Client: The target is the resolvase HTH domain-containing protein from a Candidatus Hydrothermarchaeota archaeon.

Target sequence: MHFSKYISKREAEEIAKSKIKKISLTPTAHKQTPDKTIRFLKEKGIEIEVLQRRGRPRKLGKEEITKIMAARQEGLSFYRISKMLNIPKSTIFDYYKRNKHLKINNEEIEEIKVKEAKKLFEKIITNSSNEKIKQLAIEGIRANSQEDIEFILRGIISYIN

Starting binder: SSESESEAILRSVLRRFYRFERGDPELAERAARASREELKELATSFLGSGDFLAFIRALMEVVEQ

Co-folded model of the target and the binder:
Amino acid sequence: MHFSKYISKREAEEIAKSKIKKISLTPTAHKQTPDKTIRFLKEKGIEIEVLQRRGRPRKLGKEEITKIMAARQEGLSFYRISKMLNIPKSTIFDYYKRNKHLKINNEEIEEIKVKEAKKLFEKIITNSSNEKIKQLAIEGIRANSQEDIEFILRGIISYIN
Amino acid sequence: SSESESEAILRSVLRRFYRFERGDPELAERAARASREELKELATSFLGSGDFLAFIRALMEVVEQ
């Protein structure tokens, strides 16, 4: 159970009567909660953790943030970006909100698209039993533009059964 | 005849995208009924669109299986 506002005496008493064994508070909520309320909860055996948000926050590097912003500029939903990067949607939204003035130029967007497509081609080379699809993927590793990637991908799609 | 696993994944991605991202249930239903060849045509249309990155992810999932 997570608190972004101070915990009142009444709320603390309800928590103590409940099955809850662990709570978390933001730093602001912890500072605003009276010391005696915090002591009461601890005396009742309730573990208290101070967190900026629910759960441990994920730290994203510049590369992931750039991918989030580029994908959003390209019109992907937060759900799709979450699936693409394997990052929780709430984390995606939080970083988007923090960086929403960051503009990714078209050249950077193309570089990201080419890089992601090359990851796909590497997986194809490793995993596919279809020699024609593998040959196309090998050619795709050398691609330098979105246009070249699209040409290769059209060929690969034609061989999907 | 039976639908391959890769075809099923591609169909599922297209159906969900049209229904929830584009808000177009008619196009989602067309994807649900699409022939193998129509699915390939629809998938190709994503290559030149804002859905490129999502489409790459869908293909990666197919290849991993």

Consultant: All structures and shifts in binding discussed here are computed predictions, unconfirmed by measurement.

Client: How does a variant with Glu21Phe in the binder's first helix and Ile56Pro in its fourth compare with the starting design?

Consultant: The starting design has no reliable placement on the target, so neither original residue has known contacts. The variant is predicted to fall short, and it finds no clear placement either. Proline may disrupt the helix, but the two changes cannot be judged separately.

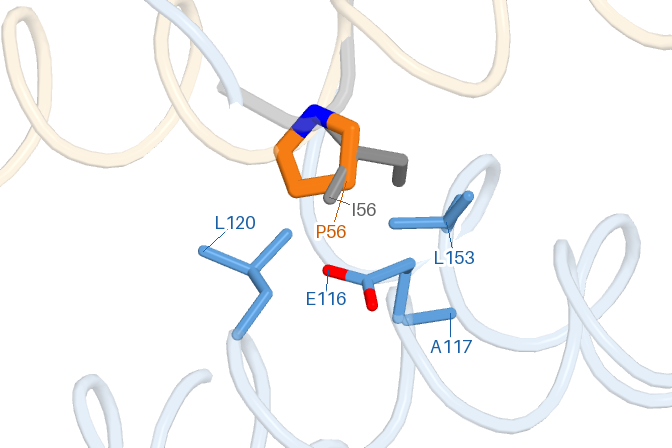
Ile56Pro near the target's Glu116, Ala117, Leu120 and Leu153, with the old side chain gray, the new one orange and target residues blue. Dashes in these pictures mark polar contacts in a single prediction; the description keeps to bonds found in a majority of the models.

Client: How would Phe20Glu, in the first helix, change the interaction?

Consultant: Phe20 also has no assignable contacts. Binding is predicted to stay about the same, and the docking remains uncertain. Trading this ring for an acid seems insufficient to anchor the binder, so the starting design remains the current lead.

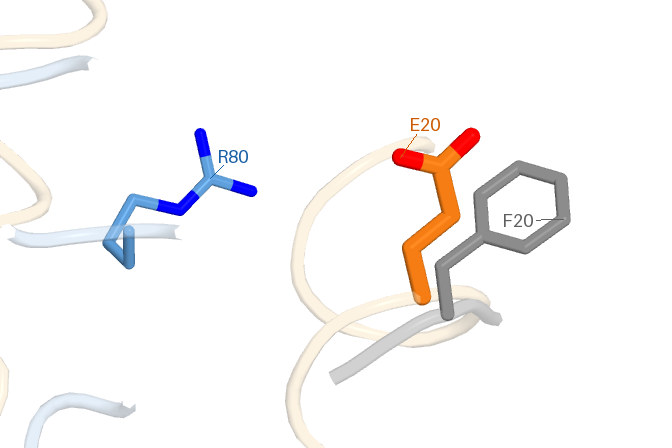
Phe20Glu near the target's Arg80, with the old binder overlaid on the new pose.

Client: Would Ile56Gln be expected to raise or lower binding?

Consultant: This swaps a hydrophobic side chain, its partners still unknown, for a polar one. It lowers predicted binding, again with no settled pose. Both variants lacking Ile56 fare worse, suggesting that its branched hydrocarbon is useful.

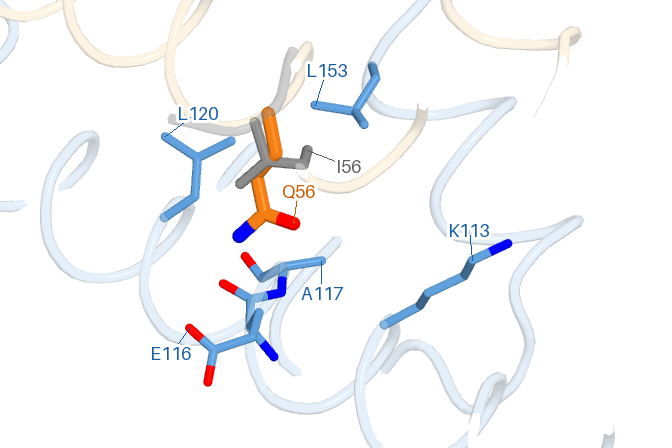
Ile56Gln near the target's Lys113, Glu116, Ala117, Leu120 and Leu153.

Client: True or false: Arg16Glu would outperform the current lead.

Consultant: Arg16 is a positive residue in the first helix with no established partner. True, the variant is predicted to outperform it, and it becomes the current lead. The binder now takes a defined position, with Glu16 grazing the target's Arg80. Reversing the charge probably replaces repulsion with attraction.

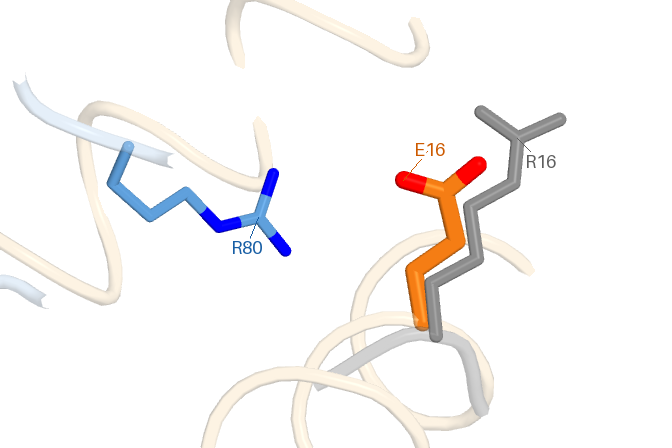
Arg16Glu near the target's Arg80, with the old binder overlaid on the new pose.

Client: How does Glu5Asp with Glu7Leu, both early in the first helix, compare with the current lead?

Consultant: Glu5 hydrogen-bonds to the target's Ser129, while Glu7 only brushes its Ile160 and Asn161. Predicted affinity matches the lead closely, so neither change is kept. Asp5 has no lasting contact, and Leu7 rests against Ile160. Elsewhere, the binder's Phe52, Met60 and Val63 gain packing, while its Arg36 loses a hydrogen bond to the Asn161 backbone and its Glu61 leaves the target's Lys83. These gains and losses may cancel.

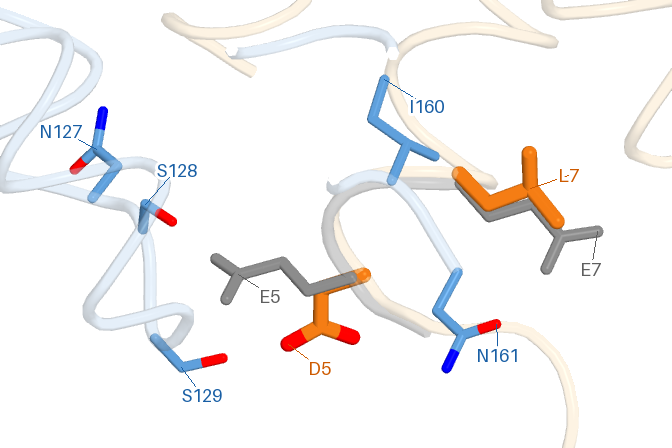
Glu5Asp and Glu7Leu near the target's Asn127, Ser128, Ser129, Ile160 and Asn161.

Client: How would Glu5Pro change the interaction?

Consultant: It also removes the side chain that bonds to the target's Ser129. The prediction shows little change, and the lead stands. Pro5 holds no contact, and packing shifts away from the binder's Ser6, Leu10 and Glu21 toward its Lys40, Thr44 and Phe52. The Ser129 bond appears dispensable, and proline is often tolerated near the start of a helix.

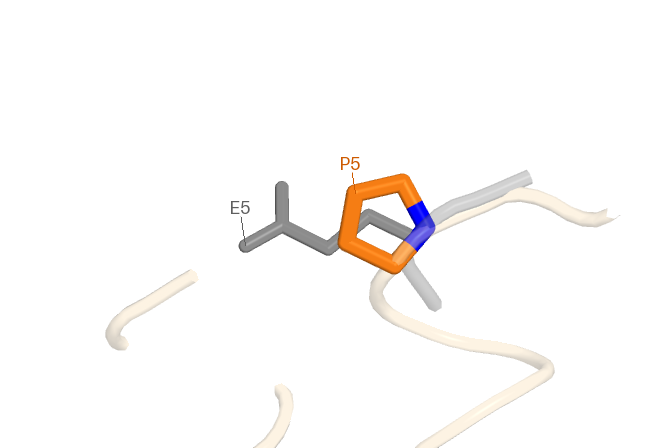
Glu5Pro, with the old binder overlaid on the new pose and no target residue close enough to draw.

Client: Is Leu10Met, further along that helix, predicted to raise or lower binding?

Consultant: Leu10 lies against the target's Ile160. The change lowers predicted binding, and the pose becomes uncertain. Methionine is also hydrophobic, so leucine's branched, less flexible shape may be what suits this spot.

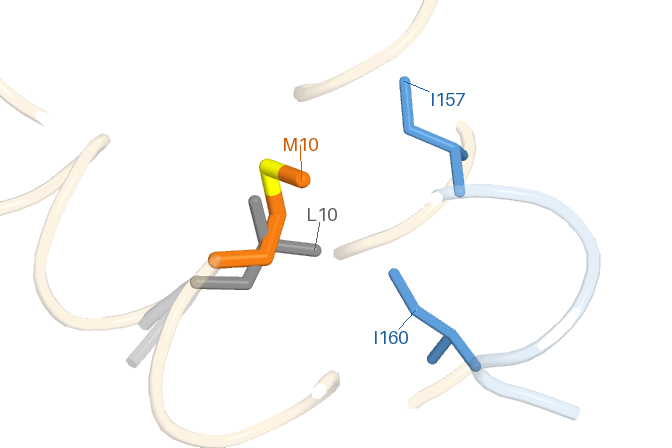
Leu10Met near the target's Ile157 and Ile160.

Client: True or false: Leu53Gln, in the fourth helix, would outperform the current lead.

Consultant: Leu53 nestles among the target's Ala71, Glu74, Leu76, Lys113 and Glu116. False, it is predicted to underperform, with no dependable docking. Despite the charged neighbors, this pocket is probably lined by hydrocarbon, including the stems of those long side chains, and would poorly accommodate an amide.

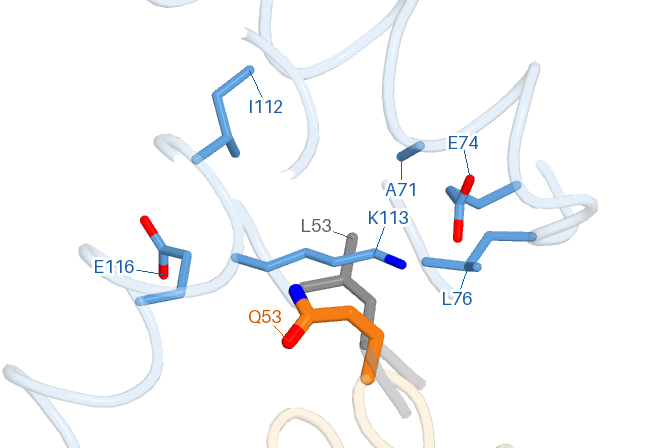
Leu53Gln near the target's Ala71, Glu74, Leu76, Ile112, Lys113 and Glu116.

Client: How does Phe52Tyr, next door, compare in predicted affinity?

Consultant: The Phe52 ring sits against the target's Lys113, Gln146, Ile149 and Glu150. The variant is predicted to fall short and loses its clear placement. Tyrosine adds only a hydroxyl, so the site may lack room or a hydrogen-bond partner at the ring's tip.

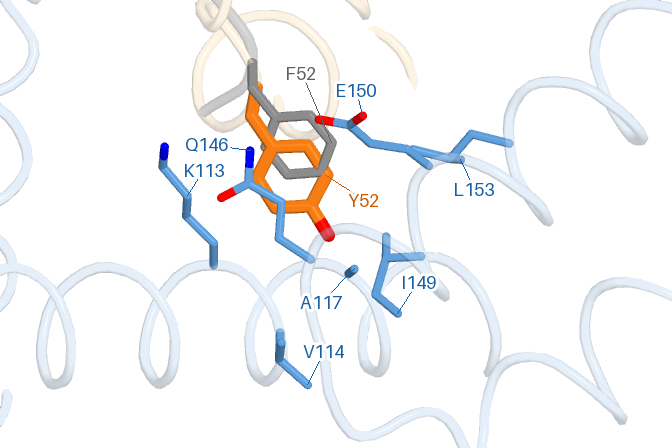
Phe52Tyr near the target's Lys113, Ala117, Gln146, Ile149, Glu150 and Leu153.

Client: What would Leu47Gln, in the third helix, do to the interaction?

Consultant: Leu47 leans on the target's Leu153 and Arg154. The change is predicted to weaken binding and leaves the pose unresolved. Glutamine likely cannot replace the hydrophobic contact between the leucines.

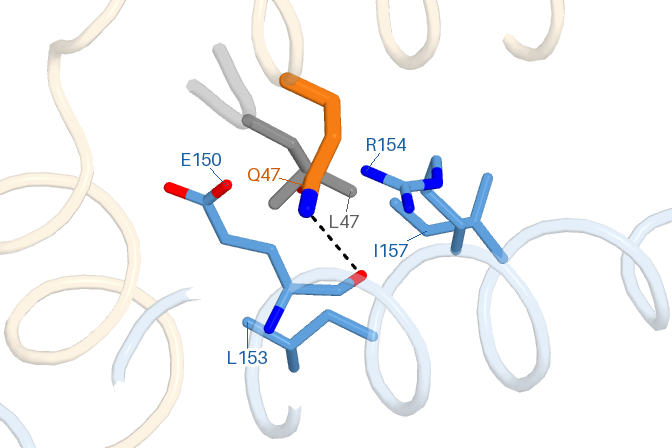
Leu47Gln near the target's Glu150, Leu153, Arg154 and Ile157.

Client: Would Ser6Asp, in the first helix, be expected to raise or lower binding?

Consultant: Ser6 touches the target's Ile160. The change raises predicted binding and joins Glu16 in the current lead. Asp6 still touches Ile160, and the binder's Phe52 now reaches the target's Leu153. The contacts at position 6 do not explain the gain, though aspartate may stabilize the helix's positively polarized amino end.

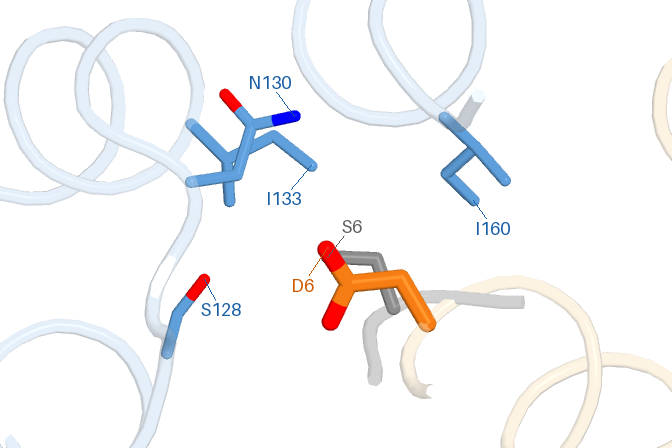
Ser6Asp near the target's Ser128, Asn130, Ile133 and Ile160.

Client: True or false: Met60Lys with Glu61Tyr, both in the fourth helix, would outperform the current lead.

Consultant: Met60 covers the target's Lys119 and Leu120, while Glu61 forms a salt bridge with its Arg80 and lies against its Lys83. False, the pair is predicted to underperform, and no firm pose emerges. Adding a positive charge and removing a negative one could each hurt on this basic surface, but their shares are unknown.

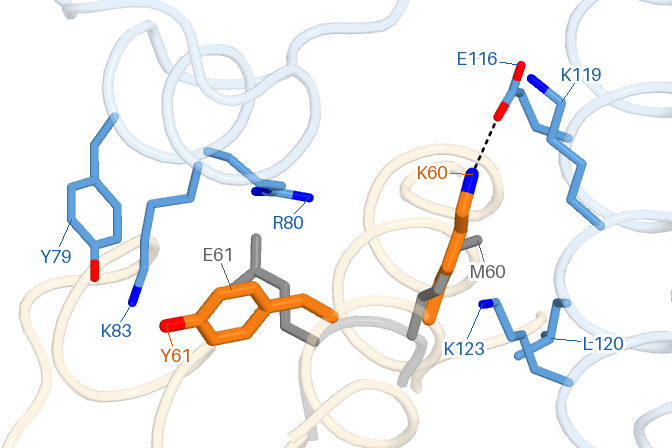
Met60Lys and Glu61Tyr near the target's Arg80, Lys83, Lys119, Leu120 and Lys123.

Client: How does Glu61Lys alone compare with the current lead?

Consultant: It replaces that same acid beside the target's Arg80 and Lys83. Predicted affinity falls far short, with no reliable placement. Lysine cannot make the salt bridge and probably repels both neighbors, which would also fit the milder loss in the variant with neutral tyrosine here.

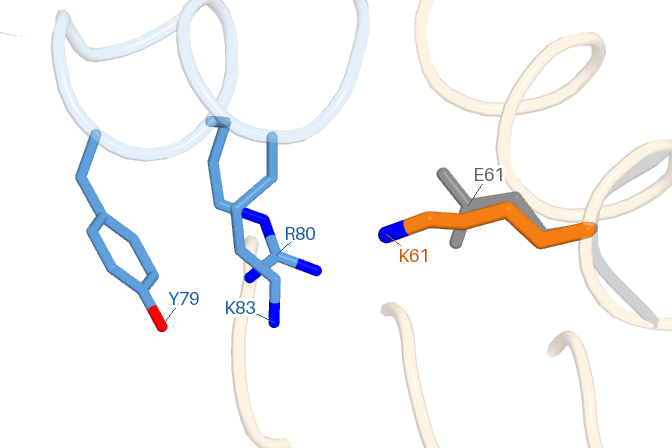
Glu61Lys near the target's Tyr79, Arg80 and Lys83.

Client: How would Val63Ile, late in the fourth helix, change the interaction?

Consultant: Val63 rests on the target's Lys123. The change is predicted to strengthen binding greatly, and it enters the current lead. Ile63 meets the target's Asn127 instead. Its extra carbon may fill the space along that target helix better, although this small shift hardly explains so large a gain.

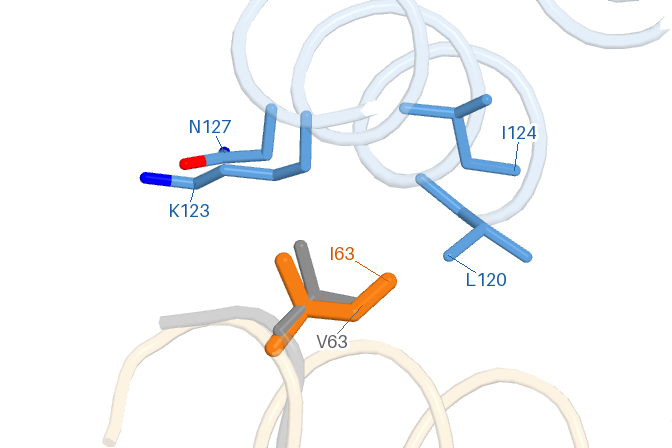
Val63Ile near the target's Leu120, Lys123, Ile124 and Asn127.

Client: Is Glu21His with Leu47Lys predicted to raise or lower binding?

Consultant: Glu21 hydrogen-bonds to the target's Ser77 and lies along its Arg80, forming a salt bridge. Leu47 contacts the target's Leu153 and Arg154. The pair lowers predicted binding sharply, and the docking becomes uncertain. Histidine gives up the negative charge, while lysine brings a positive one to a hydrophobic contact beside an arginine. Either or both could be responsible.

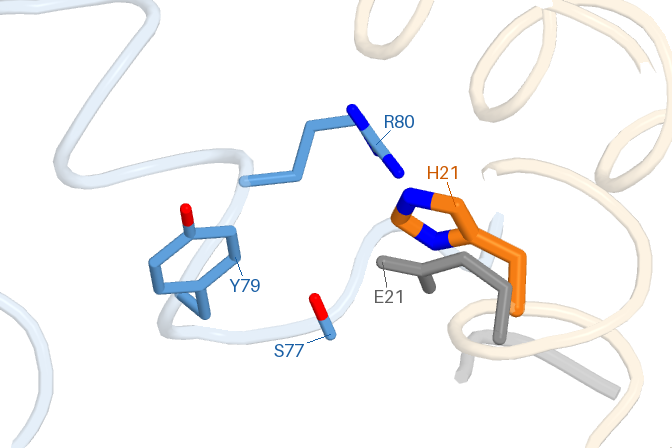
Glu21His near the target's Ser77, Tyr79 and Arg80, with the variant overlaid on the earlier design's pose.

Client: True or false: Glu7Asn with Phe52Tyr would outperform the current lead.

Consultant: Glu7 skims the target's Ile160 and Asn161, while Phe52 fits among its Lys113, Gln146, Ile149, Glu150 and Leu153. False, the variant is predicted to underperform by a wide margin and has no settled pose. Tyrosine is the likelier cause, having hurt an earlier lead by itself, but Asn7 may contribute.

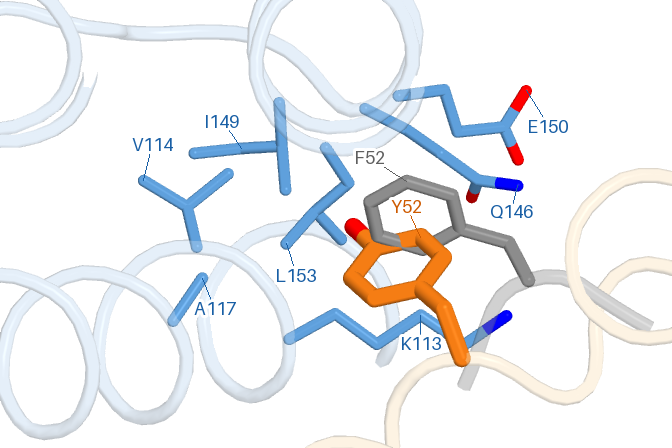
Phe52Tyr near the target's Lys113, Ala117, Gln146, Ile149, Glu150 and Leu153.

Client: How does Glu21Asp with Phe46Val compare with the current lead?

Consultant: Glu21 engages the target's Ser77 and Arg80, while Phe46, in the third helix, has no persistent target contact. The variant is predicted to outperform the lead, and both changes are kept. Asp21 retains the Arg80 salt bridge but loses the Ser77 bond, and Val46 also stays clear of the target. The binder's Glu16 now bridges to Arg80 too, and its Met60 gains the target's Lys123, while Phe52 slips off Leu153. The shorter acid may let Glu16 share the arginine, but neither change is isolated.

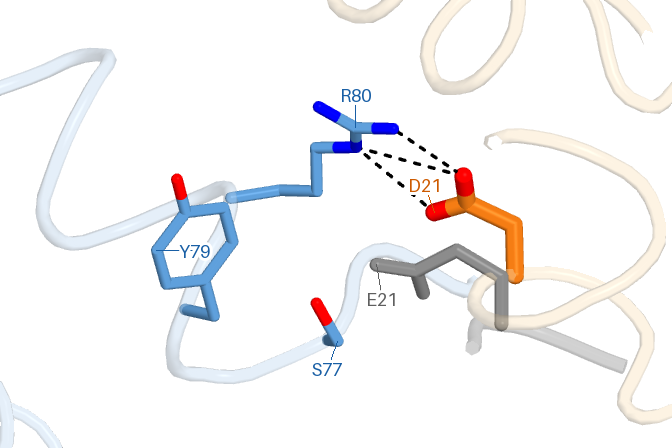
Glu21Asp near the target's Ser77, Tyr79 and Arg80.

Client: Which design is best overall?

Consultant: That one, which carries Ser6Asp, Arg16Glu, Glu21Asp, Phe46Val and Val63Ile. It is predicted to bind far better than the start, with a confidently modelled interface.

Final binder: SSESEDEAILRSVLREFYRFDRGDPELAERAARASREELKELATSVLGSGDFLAFIRALMEVIEQ

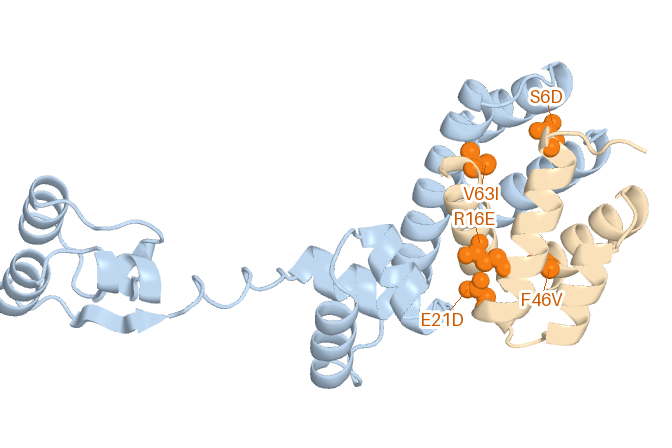
The final complex, with the target pale blue, the binder pale orange and side chains that differ from the start as orange spheres.

Client: What does this target want from a binder?

Consultant: The predictions favor acids at binder positions 16, 21 and 61, gathered around the target's Arg80. They also favor well-fitted hydrophobic side chains: Leu10 on the target's Ile160, Leu47 on Leu153, Phe52 against Ile149, Leu53 by Ala71 and Leu76, Ile56 and Met60 on Leu120, and Ile63 against Asn127. Aspartate is preferred over serine at position 6, while position 5 is tolerant.

Further modelled contacts, never varied here, include salt bridges from the binder's Arg57 to the target's Glu116 and from Glu64 to Lys123, plus hydrogen bonds from the binder's Ser4, Arg36 and Lys40 to the backbone at the target's carboxyl end.

The predictions disfavor positive charge facing Arg80 and polar replacements at binder positions 47, 53 and 56. Even methionine at 10 or tyrosine at 52 lowers predicted binding, so shape appears to matter alongside hydrophobicity.